# Nanobody substitutions against a STAS-like domain

A lysine stands out at this site on the STAS-like domain-containing protein from Eubacteriales: it sits in a loop near the N-terminal strand and offers both a hydrocarbon stem and a charged tip. All structures and binding effects here are computed, not measured.

Target sequence: MTMIEQRIALEIKDKSLTKLAGNSYGRKLFNEQVNGKIDLEQPFVIEFPEQIDYLASSFIQGFFGKIYTEIGREGMEKNFDIIAPKIDSPKRAVLNRLMLM

Starting nanobody: EVQLQASGGGFVQPGGSLRLSCAASGYTSSTDIMGWFRQAPGKEREFVSAISTRGVVITYYADSVKGRFTISRDNSKNTVYLQMNSLRAEDTATYYCAPKVSKGSGLSEDGFGYWGQGTQVTVSS

A model of the two together, with the target as the first chain:
Amino acid sequence: MTMIEQRIALEIKDKSLTKLAGNSYGRKLFNEQVNGKIDLEQPFVIEFPEQIDYLASSFIQGFFGKIYTEIGREGMEKNFDIIAPKIDSPKRAVLNRLMLM
Amino acid sequence: EVQLQASGGGFVQPGGSLRLSCAASGYTSSTDIMGWFRQAPGKEREFVSAISTRGVVITYYADSVKGRFTISRDNSKNTVYLQMNSLRAEDTATYYCAPKVSKGSGLSEDGFGYWGQGTQVTVSS
Repeated sequence: MTMIEQRIALEIKDKSLTKLAGNSYGRKLFNEQVNGKIDLEQPFVIEFPEQIDYLASSFIQGFFGKIYTEIGREGMEKNFDIIAPKIDSPKRAVLNRLMLM
Repeated sequence: EVQLQASGGGFVQPGGSLRLSCAASGYTSSTDIMGWFRQAPGKEREFVSAISTRGVVITYYADSVKGRFTISRDNSKNTVYLQMNSLRAEDTATYYCAPKVSKGSGLSEDGFGYWGQGTQVTVSS
């Protein structure tokens, strides 16, 4: 079985927005741009716009919550990655905040 | 009568770059995915990359090409591009573009159709 990497380039219309917060906002963005569009059992990469420099815990829980529920910590360790050039160790930041829920 | 024109192939040294293009016209598809496949002599045709043609940009890469190839689209020209960097001898193949016509089959070639002209890419020292 050939491994295939899937990459979603998130769109955020307000280019002045550098920090993402809010559970409802995270859930809305996930539902509009990711939910139902990729196979979570294959490698996938969530790419944030380059200006984003902070993801609040509320946003992480809202955006990634369903993914975490469906494939768990093990599934995200195996299949999930993230591109956010202005955030140090963004995969660890996301997973740590989901695991504290 | 549908044909997808793949173009941009050529001869290049290892480490070199090429950009392939696929202009699409006149096809009907139940999906919004365009794919690139390649076939070397004596081998089965294999998946290389794919991209969503509408909506949020979603790209797909076989492990053998990720980090070296970049797929992109220009919807004003109804064209998909495959930028191939850091080319290796094992990338030598005929490259094909084709839309996904089946909602099933994942990204296997069985789900793609309207196969047209391939373009030859030859990487040799």

Numbering is sequential along each chain and follows no antibody scheme. Binder Val57, Thr59, Tyr61 and Asp63 form backbone hydrogen bonds with target Ala9, Arg7, Glu5 and Met3, respectively, like paired strands. The lysine, target Lys37, lies alongside. The starting nanobody is the current lead until a step improves on it.

## 1. p.Ile58Arg and p.Leu107Phe

Binder Ile58, in CDR2, rests against target Ile8 and Lys37, while Leu107, in CDR3, touches target Ile4. When p.Ile58Arg and p.Leu107Phe are applied, predicted contact with the target weakens greatly, and neither is kept. No reliable pose emerges. Charge in a nonpolar contact is a plausible cause, though either substitution could be responsible.

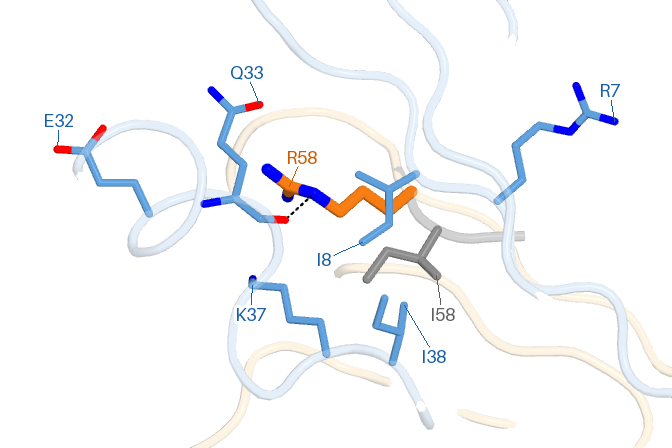
Close-up of p.Ile58Arg, with the old side chain gray, the new one orange, and target residues including Ile8, Gln33 and Lys37 blue. In every panel, a dashed line is a polar contact in that particular model; only those that persist from model to model count as bonds in the text.

## 2. p.Ile58Gln

This substitution puts an amide where isoleucine meets target Ile8 and Lys37. The variant is expected to bind far more weakly than the current lead and is dropped. It cannot be placed with confidence. Because only position 58 changes, the result suggests that this spot needs a hydrophobic side chain.

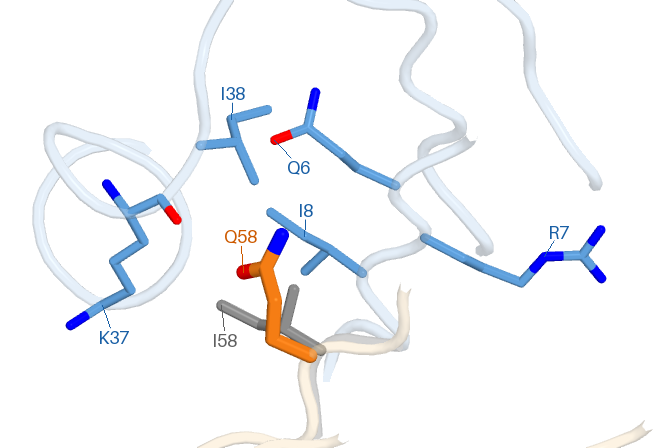
The p.Ile58Gln variant overlaid on the earlier pose, near target Ile8, Lys37 and Ile38.

## 3. p.Val57Arg and p.Leu107Ile

Binder Val57, in CDR2, bonds through its backbone to target Ala9, and binder Leu107 touches target Ile4. For this variant, predicted affinity improves, making it the current lead. Arg57 keeps the bond and also leans against Ala9, while Ile107 retains the Ile4 contact. The extra packing may help, but the two contributions cannot be separated.

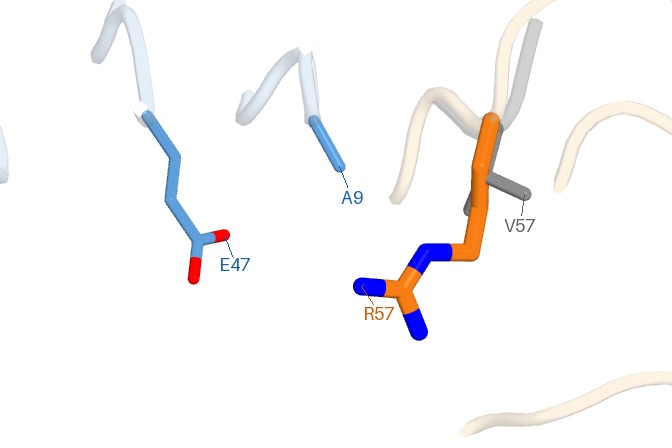
The p.Val57Arg substitution beside target Ala9 and Glu47.

## 4. p.Val56Lys and p.Ser105Arg

In the current lead, CDR2 Val56 touches target Gln33 and Lys37, and CDR3 Ser105 also meets Lys37. By the model's reckoning, the variant is a much weaker binder, so the lead stands. Lys56 adds hydrogen bonds to target Gln33 and the Ala9 backbone, and Arg105 adds one to the backbone of target Gly36. However, binder Arg57 loses its bond and packing with Ala9, and disrupted strand pairing may outweigh the gains.

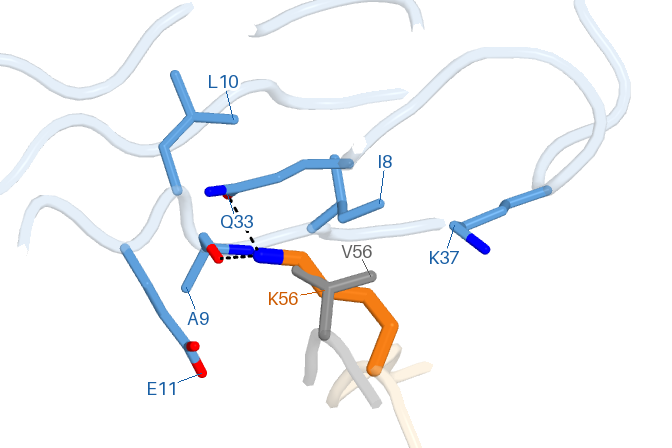
The p.Val56Lys substitution among target Ile8, Ala9, Gln33 and Lys37.

## 5. p.Val56Gln and p.Ile107Val

Binder Val56 lies against target Gln33 and Lys37, and binder Ile107 against target Ile4. Here is the prediction: binding is down, and the pair is discarded. Gln56 touches target Ile8 and hydrogen-bonds to Gln33 and the Ala9 backbone but leaves Lys37; Val107 still reaches Ile4. The new bonds may not repay the cost of stripping water from an amide.

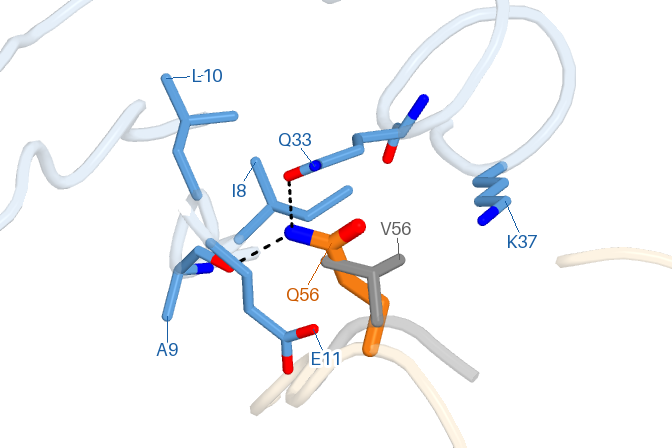
The p.Val56Gln substitution with target Ile8, Ala9, Gln33 and Lys37.

## 6. p.Gly55Arg and p.Thr59Tyr

In CDR2, Gly55 grazes target Glu11, and Thr59 pairs with the backbone of target Arg7. With both substitutions applied, modelled binding weakens, and neither carries forward. Arg55 still hardly meets Glu11, despite their opposite charges. Tyr59 adds packing against Arg7, but binder Val56 leaves target Lys37 and binder Arg57 stops packing against target Ala9, possibly a net loss.

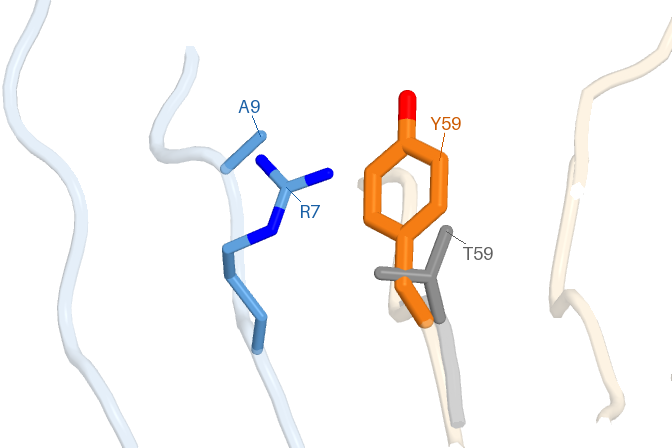
The p.Thr59Tyr substitution beside target Arg7 and Ala9.

## 7. p.Val56Leu and p.Arg57Gly

This step enlarges the valine touching target Gln33 and Lys37 and removes the side chain lying on target Ala9. Binding is predicted to fall far below that of the current lead, which stays. No dependable pose results. Leucine may crowd its neighbors, or flexible glycine may loosen the paired strand.

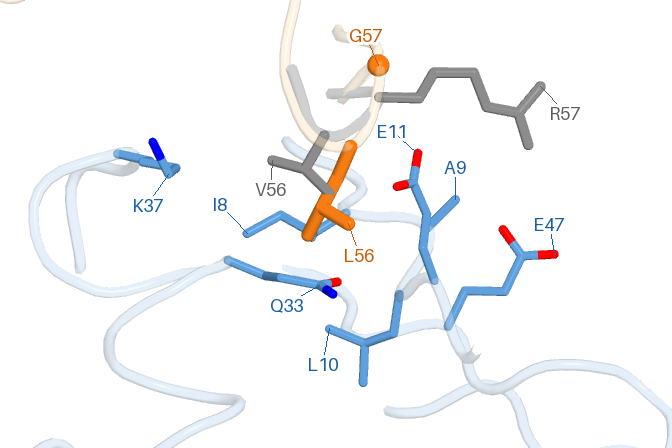
The p.Val56Leu, p.Arg57Gly variant overlaid on the earlier pose, near target Ala9, Gln33 and Lys37.

## 8. p.Ser102Asp and p.Gly111Thr

Neither of these CDR3 residues touches the target consistently. For this variant, computed affinity holds about steady, and the current lead is retained. Asp102 and Thr111 also lack lasting contacts, which probably explains the tolerance.

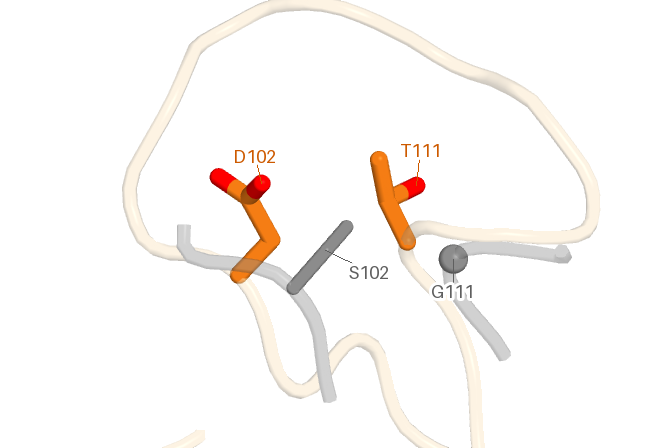
The p.Ser102Asp and p.Gly111Thr substitutions, with no target residue near enough to draw.

## 9. p.Arg57Lys and p.Ile58Gln

Binder Arg57 holds target Ala9, while binder Ile58 nestles among target Ile8, Lys37 and Ile38. By the model's reckoning, this variant binds far more weakly than the current lead and is set aside. Its placement is uncertain. Lysine preserves the charge, so step 2 makes Gln58 the likelier cause.

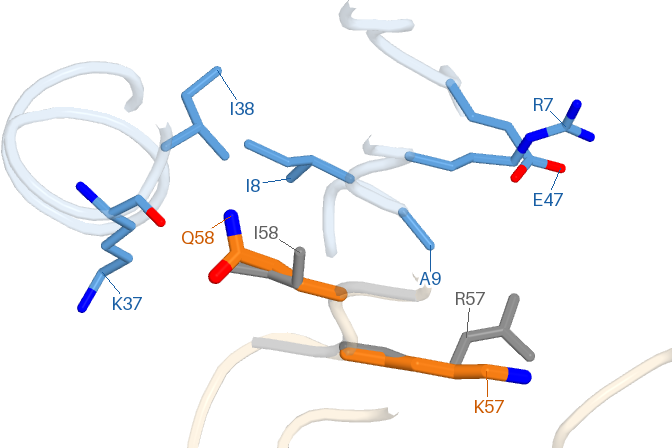
The p.Arg57Lys, p.Ile58Gln variant overlaid on the earlier pose, near target Ile8, Ala9 and Lys37.

## 10. p.Thr59Asn and p.Ser105Tyr

Binder Thr59 bonds to the backbone of target Arg7, and binder Ser105 touches target Lys37. Here is the call: predicted binding is up, and both substitutions enter the current lead. Asn59 and Tyr105 keep the same partners, so the contacts leave the gain unexplained. An aromatic ring might cover the lysine's stem better than serine does.

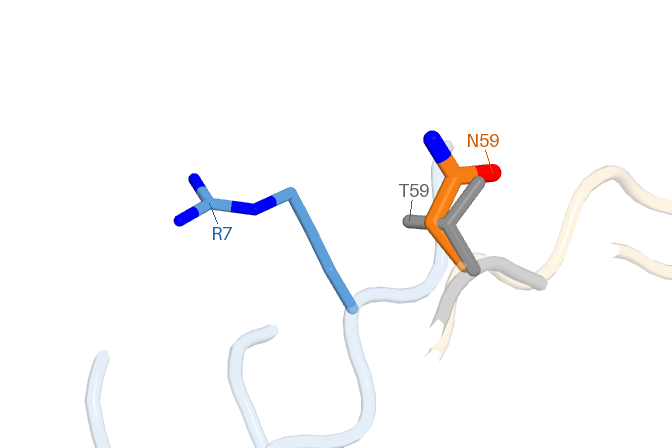
The p.Thr59Asn substitution beside target Arg7.

## 11. p.Arg57Ser and p.Ile58Glu

Serine shortens the side chain on target Ala9, and glutamate replaces the isoleucine against target Ile8 and Lys37. When both are applied, binding is expected to weaken sharply, leaving the lead unchanged. No convincing pose is found. Nearby Lys37 apparently does not make an acid welcome, although losing Arg57 may also matter.

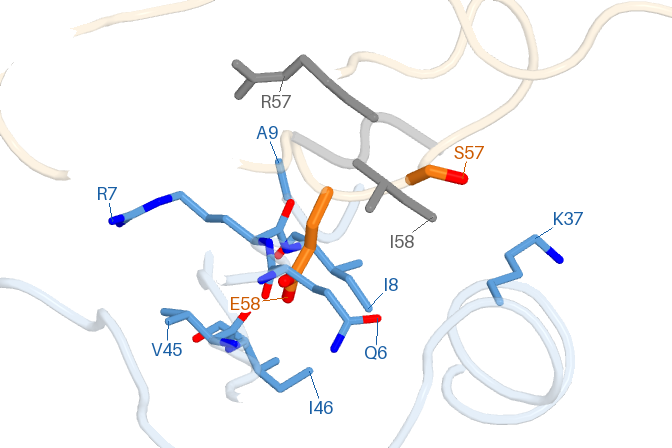
The p.Arg57Ser, p.Ile58Glu variant overlaid on the earlier pose, near target Ile8, Ala9 and Lys37.

## 12. p.Arg57Leu and p.Ile107Val

Binder Arg57 bonds to and rests on target Ala9; binder Ile107 meets target Ile4. The variant is predicted to bind much more weakly than the current lead and is rejected. The pose shifts, and neither new residue keeps a stable contact. Since Val107 reaches Ile4 in step 5, Leu57 or the combination may drive the shift.

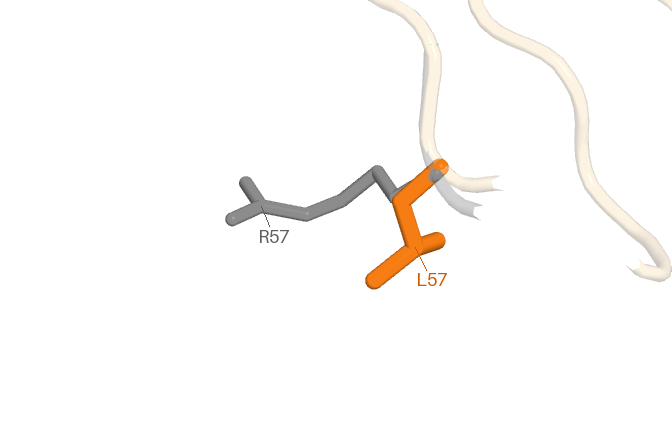
The p.Arg57Leu substitution, with the old binder overlaid on the new pose and no target residue near enough to draw.

## 13. p.Asn59Gln

Binder Asn59, paired with the backbone of target Arg7, gains one methylene. For this variant, modelled affinity improves, and it becomes the current lead. Gln59 keeps the backbone bond, while binder Arg57 gains a salt bridge to target Glu47. The benefit may therefore be indirect, arising from how the strand sits.

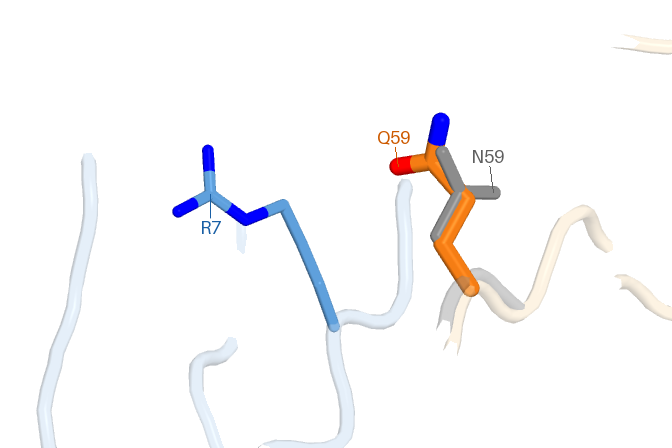
The p.Asn59Gln substitution beside target Arg7.

## 14. p.Val56Phe and p.Tyr105Trp

Both side chains grow: binder Val56 touches target Gln33 and Lys37, and binder Tyr105 also lies on Lys37. The model rates the variant a far weaker binder than the current lead, so it is dropped. Phe56 keeps Gln33 but trades Lys37 for target Glu11, while Trp105 stays on Lys37. Phenylalanine may be too large for valine's place.

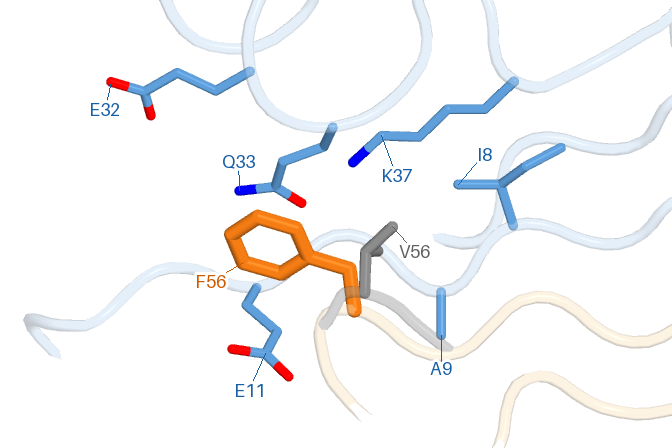
The p.Val56Phe substitution among target Glu11, Gln33 and Lys37.

## 15. p.Gly55Leu and p.Arg57Tyr

Binder Gly55 brushes target Glu11, and binder Arg57 engages target Ala9 and Glu47. The computed call is that binding is down, and the lead stands. Leu55 finds no regular partner. Tyr57 preserves both Ala9 interactions but cannot form the salt bridge, a likely part of the cost.

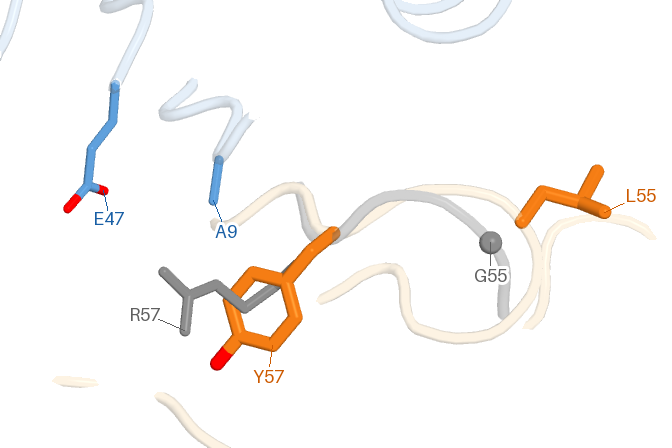
The p.Gly55Leu and p.Arg57Tyr substitutions with target Ala9 and Glu47.

## 16. p.Ile58Asp and p.Tyr105Gln

Both original residues contact target Lys37, and Ile58 also meets target Ile8. When they are replaced, predicted binding weakens greatly, and neither substitution is kept. The pose is unresolved. Charge at position 58 again seems unsuitable, and losing the tyrosine ring could add to the penalty.

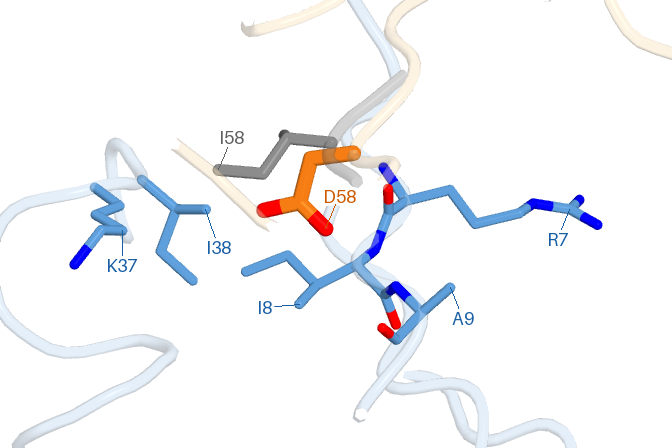
The p.Ile58Asp substitution overlaid on the earlier pose, near target Ile8, Lys37 and Ile38.

## 17. p.Gly55Phe

Phenylalanine replaces the CDR2 glycine that only skims target Glu11. The variant is expected to bind far more weakly than the current lead and is discarded. No trustworthy pose emerges, and such a faint original contact cannot explain the loss. The loop may need glycine's small size or backbone freedom.

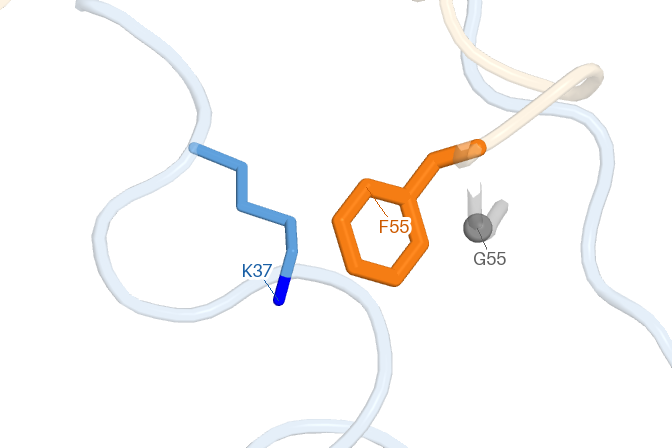
The p.Gly55Phe variant overlaid on the earlier pose, near target Lys37.

## What the predictions favor

The best design comes from step 13 and is predicted to bind far better than the start, with a confidently modelled interface. It carries p.Val57Arg, p.Thr59Gln, p.Ser105Tyr and p.Leu107Ile.

Final sequence: EVQLQASGGGFVQPGGSLRLSCAASGYTSSTDIMGWFRQAPGKEREFVSAISTRGVRIQYYADSVKGRFTISRDNSKNTVYLQMNSLRAEDTATYYCAPKVSKGYGISEDGFGYWGQGTQVTVSS

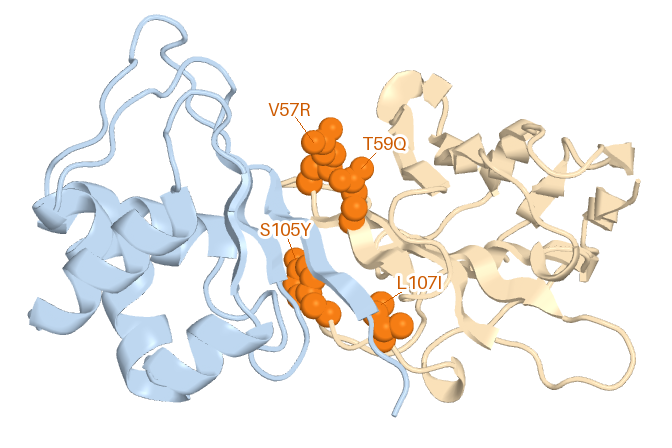
The final complex, with the target pale blue, the binder pale orange and side chains that differ from the start as orange spheres.

The predictions favor intact backbone pairing between binder positions 57, 59, 61 and 63 and target Ala9, Arg7, Glu5 and Met3. Within that stretch, they prefer arginine at 57 to reach target Glu47, hydrophobic isoleucine at 58 against target Ile8 and Lys37, and glutamine over asparagine at 59.

Around it, compact Val56 and aromatic Tyr105 on the binder contact target Lys37, while binder Phe47, Tyr60 and Ile107 cover target Ile4, and binder Lys66 forms a salt bridge with target Glu5. The framework positions are untested, and Arg57, Tyr105 and Ile107 each arrive with a second substitution, so their individual worth is uncertain.

The predictions argue against polar or charged residues at 58 and against replacing Gly55 with a bulky residue. Larger side chains at 56 also fare poorly, though always in paired substitutions. Extra hydrogen bonds appear to be a poor trade when they cost existing packing or strand pairing.